The surface covered by this nanobody was a stretch of β-sheet, with a helix and loops alongside it, on the ribonuclease E inhibitor RraB from Sphingomonas. It offered a mixture of aromatic, aliphatic and acidic side chains.

Target sequence: MADNDWQQQVLMNEAVFSALTSNGEDLSDGRHVIHYFYDGDVNGLKEVLGNDGYVVSSTQASPGVIAEIFAVTDRNWSESEMKKMCDLANRFGAEYDGWEASMVRQGKQD

Starting nanobody: EVQLVESGGGLVQAGGSLRLSCVASGINDGYGSQAWYRQPPGNERDWVATIRNKHTDYADSVKGRFTVSRDNAKNTLYLQMNSLEPEDTATYYCWDFLFNIWGQGTLVTVSS

The predicted pose of the binder on its target:
Amino acid sequence: MADNDWQQQVLMNEAVFSALTSNGEDLSDGRHVIHYFYDGDVNGLKEVLGNDGYVVSSTQASPGVIAEIFAVTDRNWSESEMKKMCDLANRFGAEYDGWEASMVRQGKQD
Amino acid sequence: EVQLVESGGGLVQAGGSLRLSCVASGINDGYGSQAWYRQPPGNERDWVATIRNKHTDYADSVKGRFTVSRDNAKNTLYLQMNSLEPEDTATYYCWDFLFNIWGQGTLVTVSS
């Protein structure tokens, strides 16, 4: 059931990086990151992630966890982050459903 | 510069249906959260629905009547609105987390 493959997630990171850089973002900027987990031991996940500096909350429709953090989202960070998230998801029987990051330059113009 | 453009709004009788579209001009490769919000006349902007990958979520007031979907090939977010009620009258906005921007909105008016 919950068998998260961090190497597969690292491959998926390229879509996020492509979207950021194609729209003129600099990966060396810090930005808002959201991680998504579904099913599993929601309370266990929230506790560990919260202790690790993430702002955690529950998903609304399906059982799950949202974990938020500001990070410099370069490729080294993303590889270690995917290992961490997949390991946590596997530990708590959850599906890690990836992450997203926001642009910062467009938002500042608002 | 990335823009979101909503369309499909208009006047419809109560009980009717409309499908809203939101086209993004930027590249997101289908990754990330997109949402619909609405602002009824004289009121605050309220969340309506969110989609990310295959996961969807809805405000209680629209569950069972509205469906959010995305066509990644067309870079388009949709909101199918069925069984419309006068209370659904609002300007509907799409929002994209990656781009951190809002569209200009499309007006939906539901007459009784």
């Amino acid at each position: 059931m919950a068998d998260n493959d961090w190497q597969q997630q690292v491959l998926m990171n390229e879509a996020v990086f492509s979207a950021l850089t194609s729209n003129g973002e600099d990966l060396s900027d810090g930005r808002h990151v959201i991680h998504y987990f579904y099913d599993g031991d929601v309370n266990g996940l929230k506790e560990v992630l919260g202790n690790d500096g993430y702002v955690v909350s529950s998903t609304q429709a399906s059982p799950g966890v949202i974990a938020e953090i500001f990070a410099v989202t370069d490729r080294n960070w993303s590889e270690s982050e995917m290992k961490k998230m997949c390991d946590l998801a596997n530990r708590f029987g959850a599906e890690y459903d990836g992450w997203e990051a926001s642009m910062v330059r467009q938002g500042k113009q608002d | 510069e990335v823009q979101l453009v909503e369309s499909g709004g208009g006047l419809v009788q109560a009980g009717g249906s409309l499908r809203l579209s939101c086209v993004a001009s930027g590249i997101n490769d289908g990754y990330g959260s997109q949402a619909w919000y609405r602002q009824p006349p004289g009121n605050e902007r309220d969340w309506v629905a969110t989609i990310r990958n295959k996961h969807t979520d809805y405000a209680d007031s629209v569950k069972g009547r509205f469906t959010v979907s995305r066509d990644n090939a067309k870079n388009t977010l949709y909101l199918q609105m069925n069984s419309l009620e006068p209370e659904d009258t609002a300007t509907y906005y799409c929002w994209d987390f990656l781009f951190n921007i809002w569209g200009q909105g499309t007006l939906v008016t539901v007459s009784s």

Residues are numbered sequentially along each chain, not by an antibody scheme. All structures and mutation effects were inferred from computational predictions, and none was measured.

At the start, the binder's CDR1 placed Y31 against target V16 and hydrogen-bonded through S33 to target Y36 and E100. In CDR2, R52 and H55 met target Y36, Y38 and D97. In CDR3, F97, L98 and F99 lay along target I34, A19 and the stretch from E100 to M103. Each round mutated the working design, the best so far, and was compared with it.

## Round 1: R52L, F97V, L98F

Together, R52L, F97V and L98F were predicted to destabilize the complex greatly. Binder R52 had formed a salt bridge with target D97, which leucine cannot do, and valine offered less surface than the F97 ring had spread over target I34 and its neighbors. Either loss could have mattered, but the variant had no reliable placement to inspect.

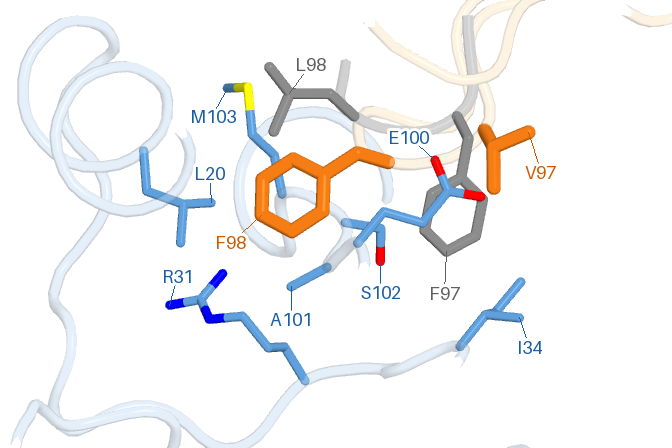
L98F and F97V, overlaid on the earlier pose near target I34, E100 and M103, with old side chains gray, new ones orange and target residues blue. These views use one predicted model apiece and draw its polar contacts as dashes; the discussion ignores those that don't recur across predictions.

## Round 2: D29L, Y31N, L98R

The variant with D29L, Y31N and L98R was predicted to bind far worse. Binder Y31 and L98 had rested on the nonpolar V16 and A19 of the target helix, and their polar replacements may have suited that surface poorly. With no dependable pose, this remained a guess.

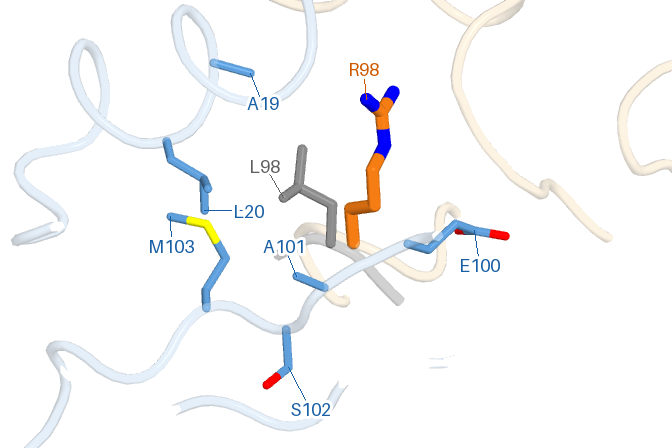
L98R near target A19, L20 and M103.

## Round 3: D29V

On its own, D29V in CDR1 was computed to be strongly unfavorable. The aspartate had made no lasting contact with the target, and the variant could not be placed with confidence, so the contacts did not explain the result.

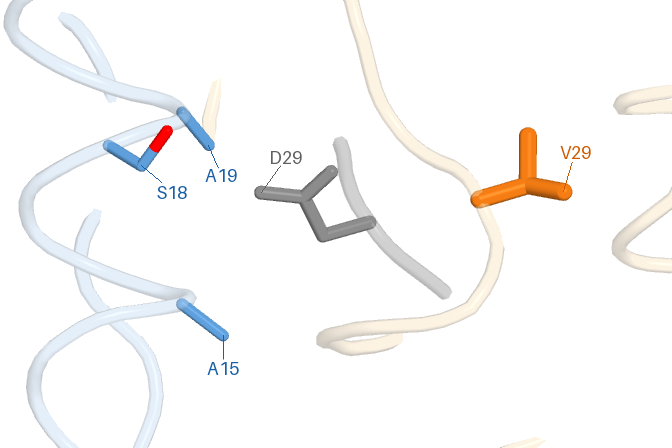
D29V, overlaid on the earlier pose near target A15, S18 and A19.

## Round 4: G32F

G32F in CDR1 was predicted to improve binding. Glycine had only grazed target E100, whereas the new ring lay against V16, A19 and E100, probably filling space between helix and sheet. Binder R52 also gained a salt bridge to target E100, although binder S33 lost its hydrogen bond to target Y36. This variant became the working design.

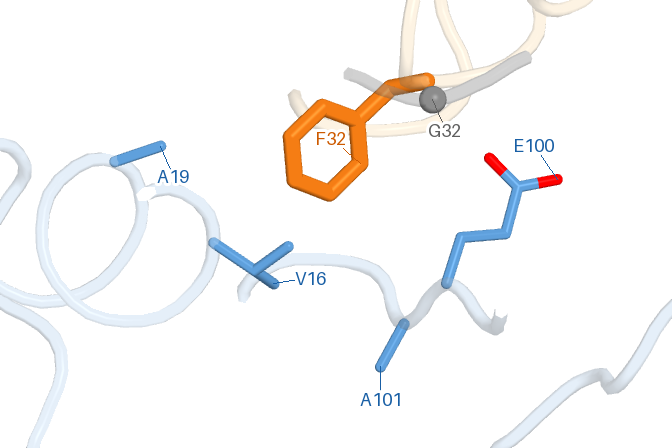
G32F beside target V16, A19, E100 and A101.

## Round 5: K54R

With K54R in CDR2, the nanobody was less likely to bind, by the model. Neither lysine nor arginine touched the target consistently here, leaving no evident reason for the decline. The working design kept its lysine.

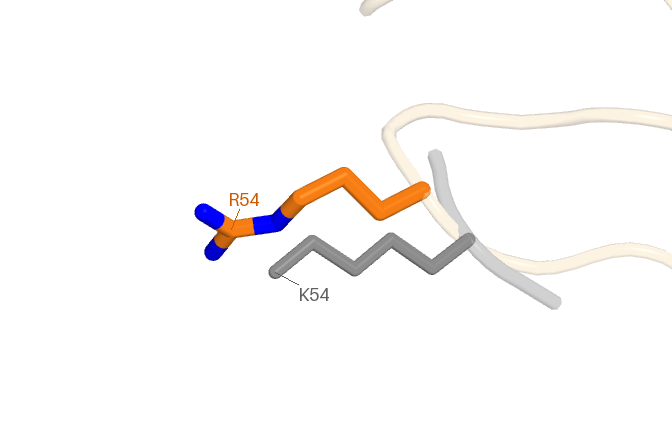
K54R, with no target residue close enough to be drawn.

## Round 6: F32G, Q34M, H55R

Combining F32G, Q34M and H55R was predicted to impair binding severely, and no trustworthy pose emerged. Binder Q34 had made no regular target contact, while H55 had leaned on target Y38. Undoing round 4 removed the ring beside the target helix, a likely cost, though the other mutations may have added to it.

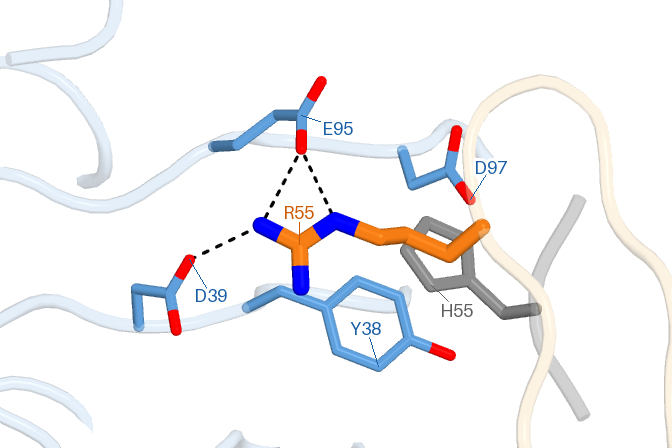
H55R near target Y38, D39, E95 and D97.

## Round 7: N53K, K54R, D57E

The CDR2 mutations N53K, K54R and D57E were together predicted to stabilize the complex. Binder N53 had hydrogen-bonded to target D97, and K53 now formed a salt bridge with it. R54 reached target Y38 and paired with E95 and D97. E57 stayed against target Q60 but gave up the aspartate's backbone hydrogen bonds.

Positive charge plausibly suited this acidic part of the sheet. K54R alone had been computed to be unfavorable, so its effect appeared to depend on its neighbors. All three mutations were carried forward.

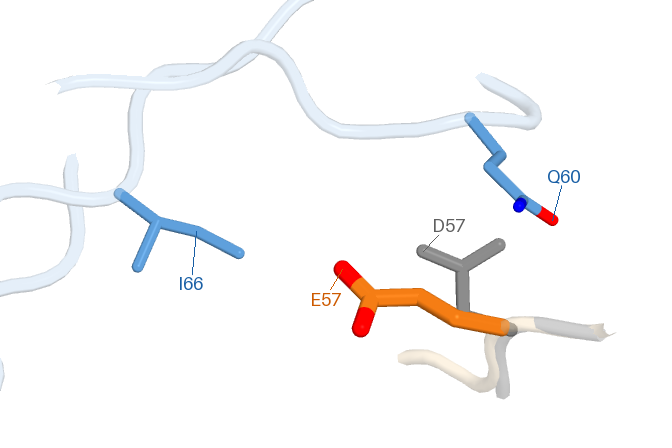
D57E near target Q60 and I66, with the old binder overlaid on the new pose.

## Round 8: Y58T

Y58T was predicted to bind worse. Both tyrosine and threonine hydrogen-bonded to target Q60 through the binder's backbone, so the contacts left the difference unexplained. The tyrosine stayed.

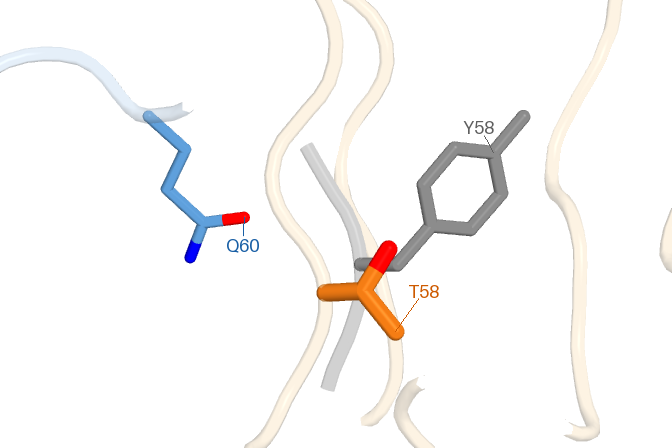
Y58T beside target Q60.

## Round 9: R52P, F97D, L98A

The set R52P, F97D and L98A was computed to be highly unfavorable. Proline still touched target Y36 but lacked the arginine's hydrogen bond. At binder position 97, a broad aromatic contact gave way to a negative charge near target E100, which probably repelled it. Binder A98 kept the backbone hydrogen bond to target M103 but no longer reached A19. The pose shifted, and binder S33 lost hydrogen bonds to target Y36 and E100.

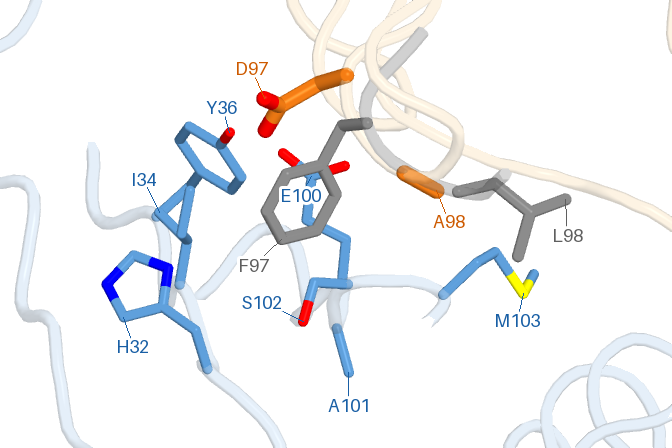
F97D and L98A near target I34, E100 and M103.

## Round 10: F32G, H55R, L98K

By the model, F32G, H55R and L98K made binding much less likely. In a shifted pose, binder R55 formed salt bridges with target D39 and E95, in place of the histidine's contacts with Y36, T59 and I66. Meanwhile, binder G32 and K98 both lost touch with target A19. The new charge pairs apparently could not make up for the losses.

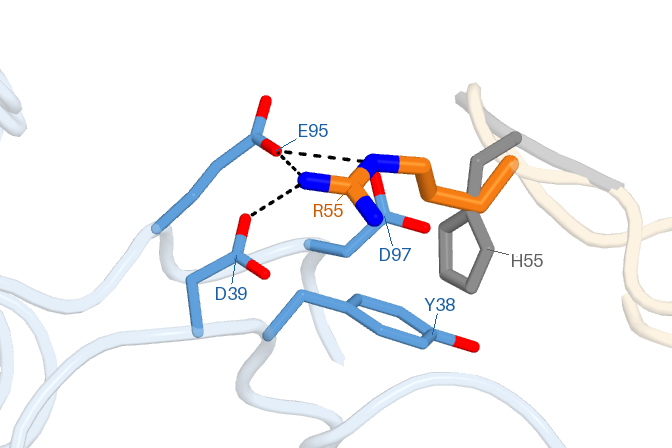
H55R near target Y38, D39, E95 and D97, with the old binder overlaid on the new pose.

## Round 11: S33F, H55R, N100Y

A large destabilization of the complex was predicted for S33F, H55R and N100Y. Binder S33 had hydrogen-bonded to target Y36 and E100, and binder N100 to the backbone of target M103. Bulky rings may have disrupted these close polar contacts, but the pose was too uncertain to tell.

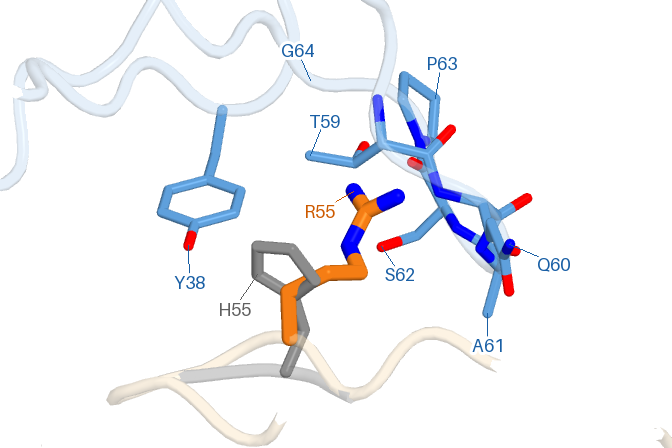
H55R, overlaid on the earlier pose near target Y38, T59 and Q60.

## Round 12: F32G, E57D, L98A

F32G, E57D and L98A were predicted to impair binding greatly. Binder D57 found target A61 and the backbone of S62 as the pose moved. The small residues at binder positions 32 and 98 both fell short of target A19, and binder K53 lost its salt bridge to target D97. Reduced nonpolar contact with the helix was a plausible cause.

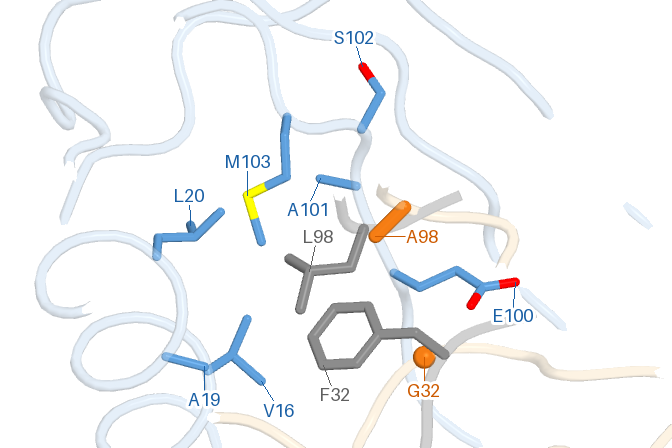
L98A and F32G near target V16, A19 and M103.

## Round 13: F32G, E57D, L98R

The nanobody carrying F32G, E57D and L98R was predicted to bind much worse. The pose shifted, leaving binder G32 only brushing target E100 and binder D57 only skimming the loop around target Q60. Like alanine and lysine before it, arginine at binder position 98 kept the backbone bond to target M103 but lost A19. Each of those variants also carried other mutations, so leucine's own contribution was not isolated.

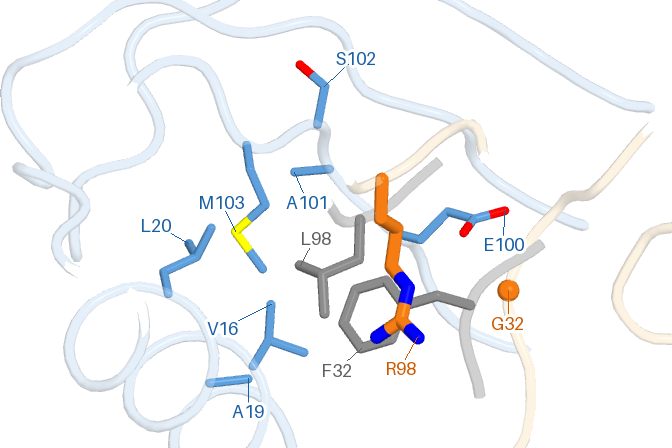
L98R and F32G near target V16, A19 and M103.

## Round 14: F32W, R52P, R54T

For F32W, R52P and R54T, the computed effect was very unfavorable, with no credible pose. The mutations removed the binder arginines that had hydrogen-bonded to target Y36 and paired with E95 and D97. Tryptophan might also have crowded the space beside target A19, though that could not be judged separately.

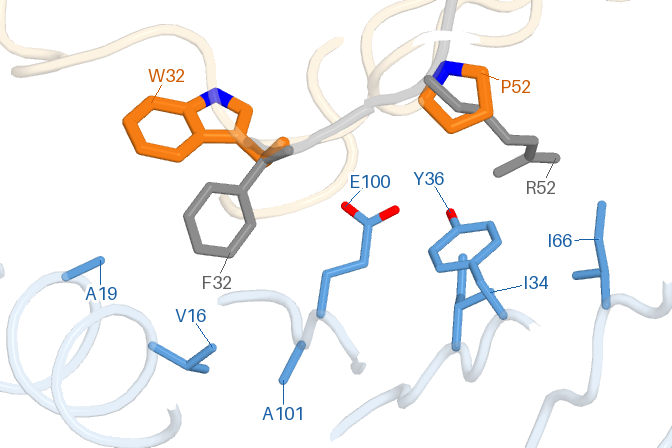
F32W and R52P, overlaid on the earlier pose near target A19, Y36 and E100.

## Round 15: D29L, Y31V, H55R

With D29L, Y31V and H55R, the nanobody was predicted to bind better. Binder V31 gave up the tyrosine's hydrogen bond to the backbone of target W99 but touched both V16 and A19. As the pose shifted, binder F32 settled against target V16, W99 and A101. Binder R55 formed salt bridges with target D39 and E95, while K53 lost its own to D97. L29, like the aspartate, made no lasting contact.

R55 had made the same salt bridges in round 10, which suggested that they were not sufficient alone; this time the binder also retained F32 and L98. The variant became the working design.

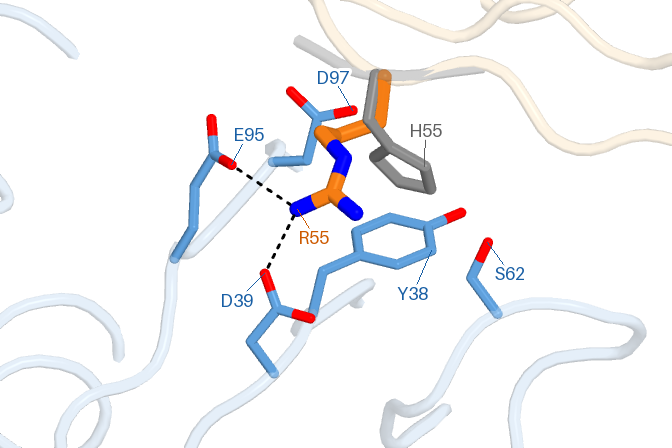
H55R near target Y38, D39, E95 and D97, with the old binder overlaid on the new pose.

## Round 16: F32W, R52D, F97L

F32W, R52D and F97L were predicted to destabilize the complex sharply. Binder R52 had hydrogen-bonded to target Y36 and Y38 and paired with E100, so aspartate would have brought like charges together. The binder's phenylalanines beside target E100 and A101 were replaced too. Without a reliable pose, the effects could not be separated.

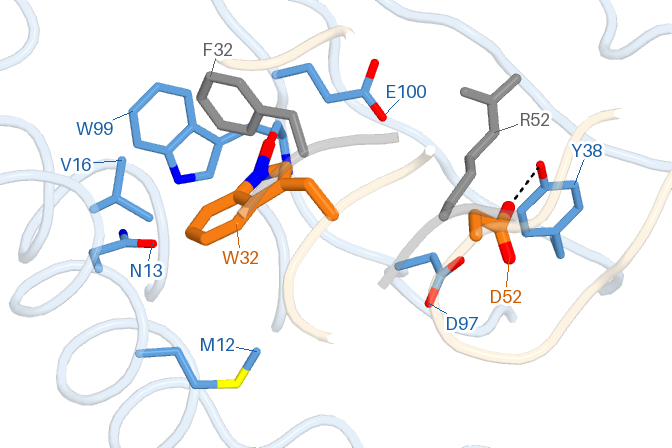
F32W and R52D near target V16, Y38, D97 and E100.

## What the predictions favored

The best design came from round 15 and was predicted to bind far better than the start, with a confidently modelled interface. It carried D29L, Y31V, G32F, N53K, K54R, H55R and D57E.

Final nanobody: EVQLVESGGGLVQAGGSLRLSCVASGINLGVFSQAWYRQPPGNERDWVATIRKRRTEYADSVKGRFTVSRDNAKNTLYLQMNSLEPEDTATYYCWDFLFNIWGQGTLVTVSS

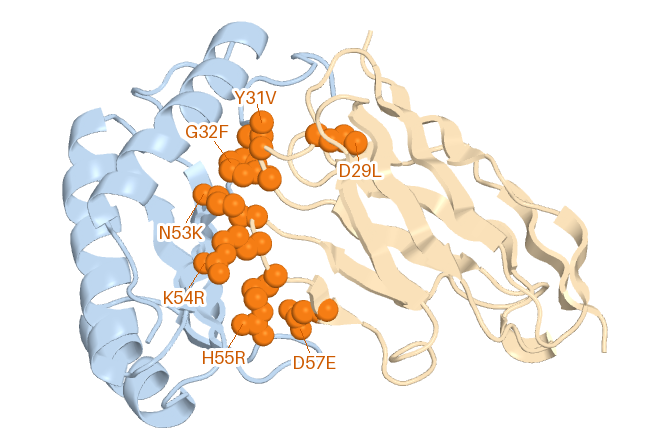
The final complex, with the target pale blue, the binder pale orange and side chains that differ from the start as orange spheres.

The predictions favored nonpolar side chains along the target helix and the nearby strand and loop. Binder V31 covered target V16 and A19, and F32 lay against V16, W99 and A101. Phenylalanine at position 32 was the only gain isolated by a single mutation. In CDR3, binder F97 covered target I34 and A101, while L98 and F99 met M103.

Over the acidic sheet, the models favored positive charge and hydrogen-bonding groups. Binder R52 and S33 engaged target E100, R54 and R55 paired with E95, and R55 also reached D39. Binder K53 ended up against target M12 and G98, while E57 and framework W47 held the loop around target Q60 and A61.

The predictions argued against glycine at binder position 32, valine at 29 and threonine at 58. From combined mutations alone, they also discouraged replacing R52, S33, F97 or L98, or setting a negative charge beside target E100. Extra positive charge was favored only in designs that kept their nonpolar contacts as well.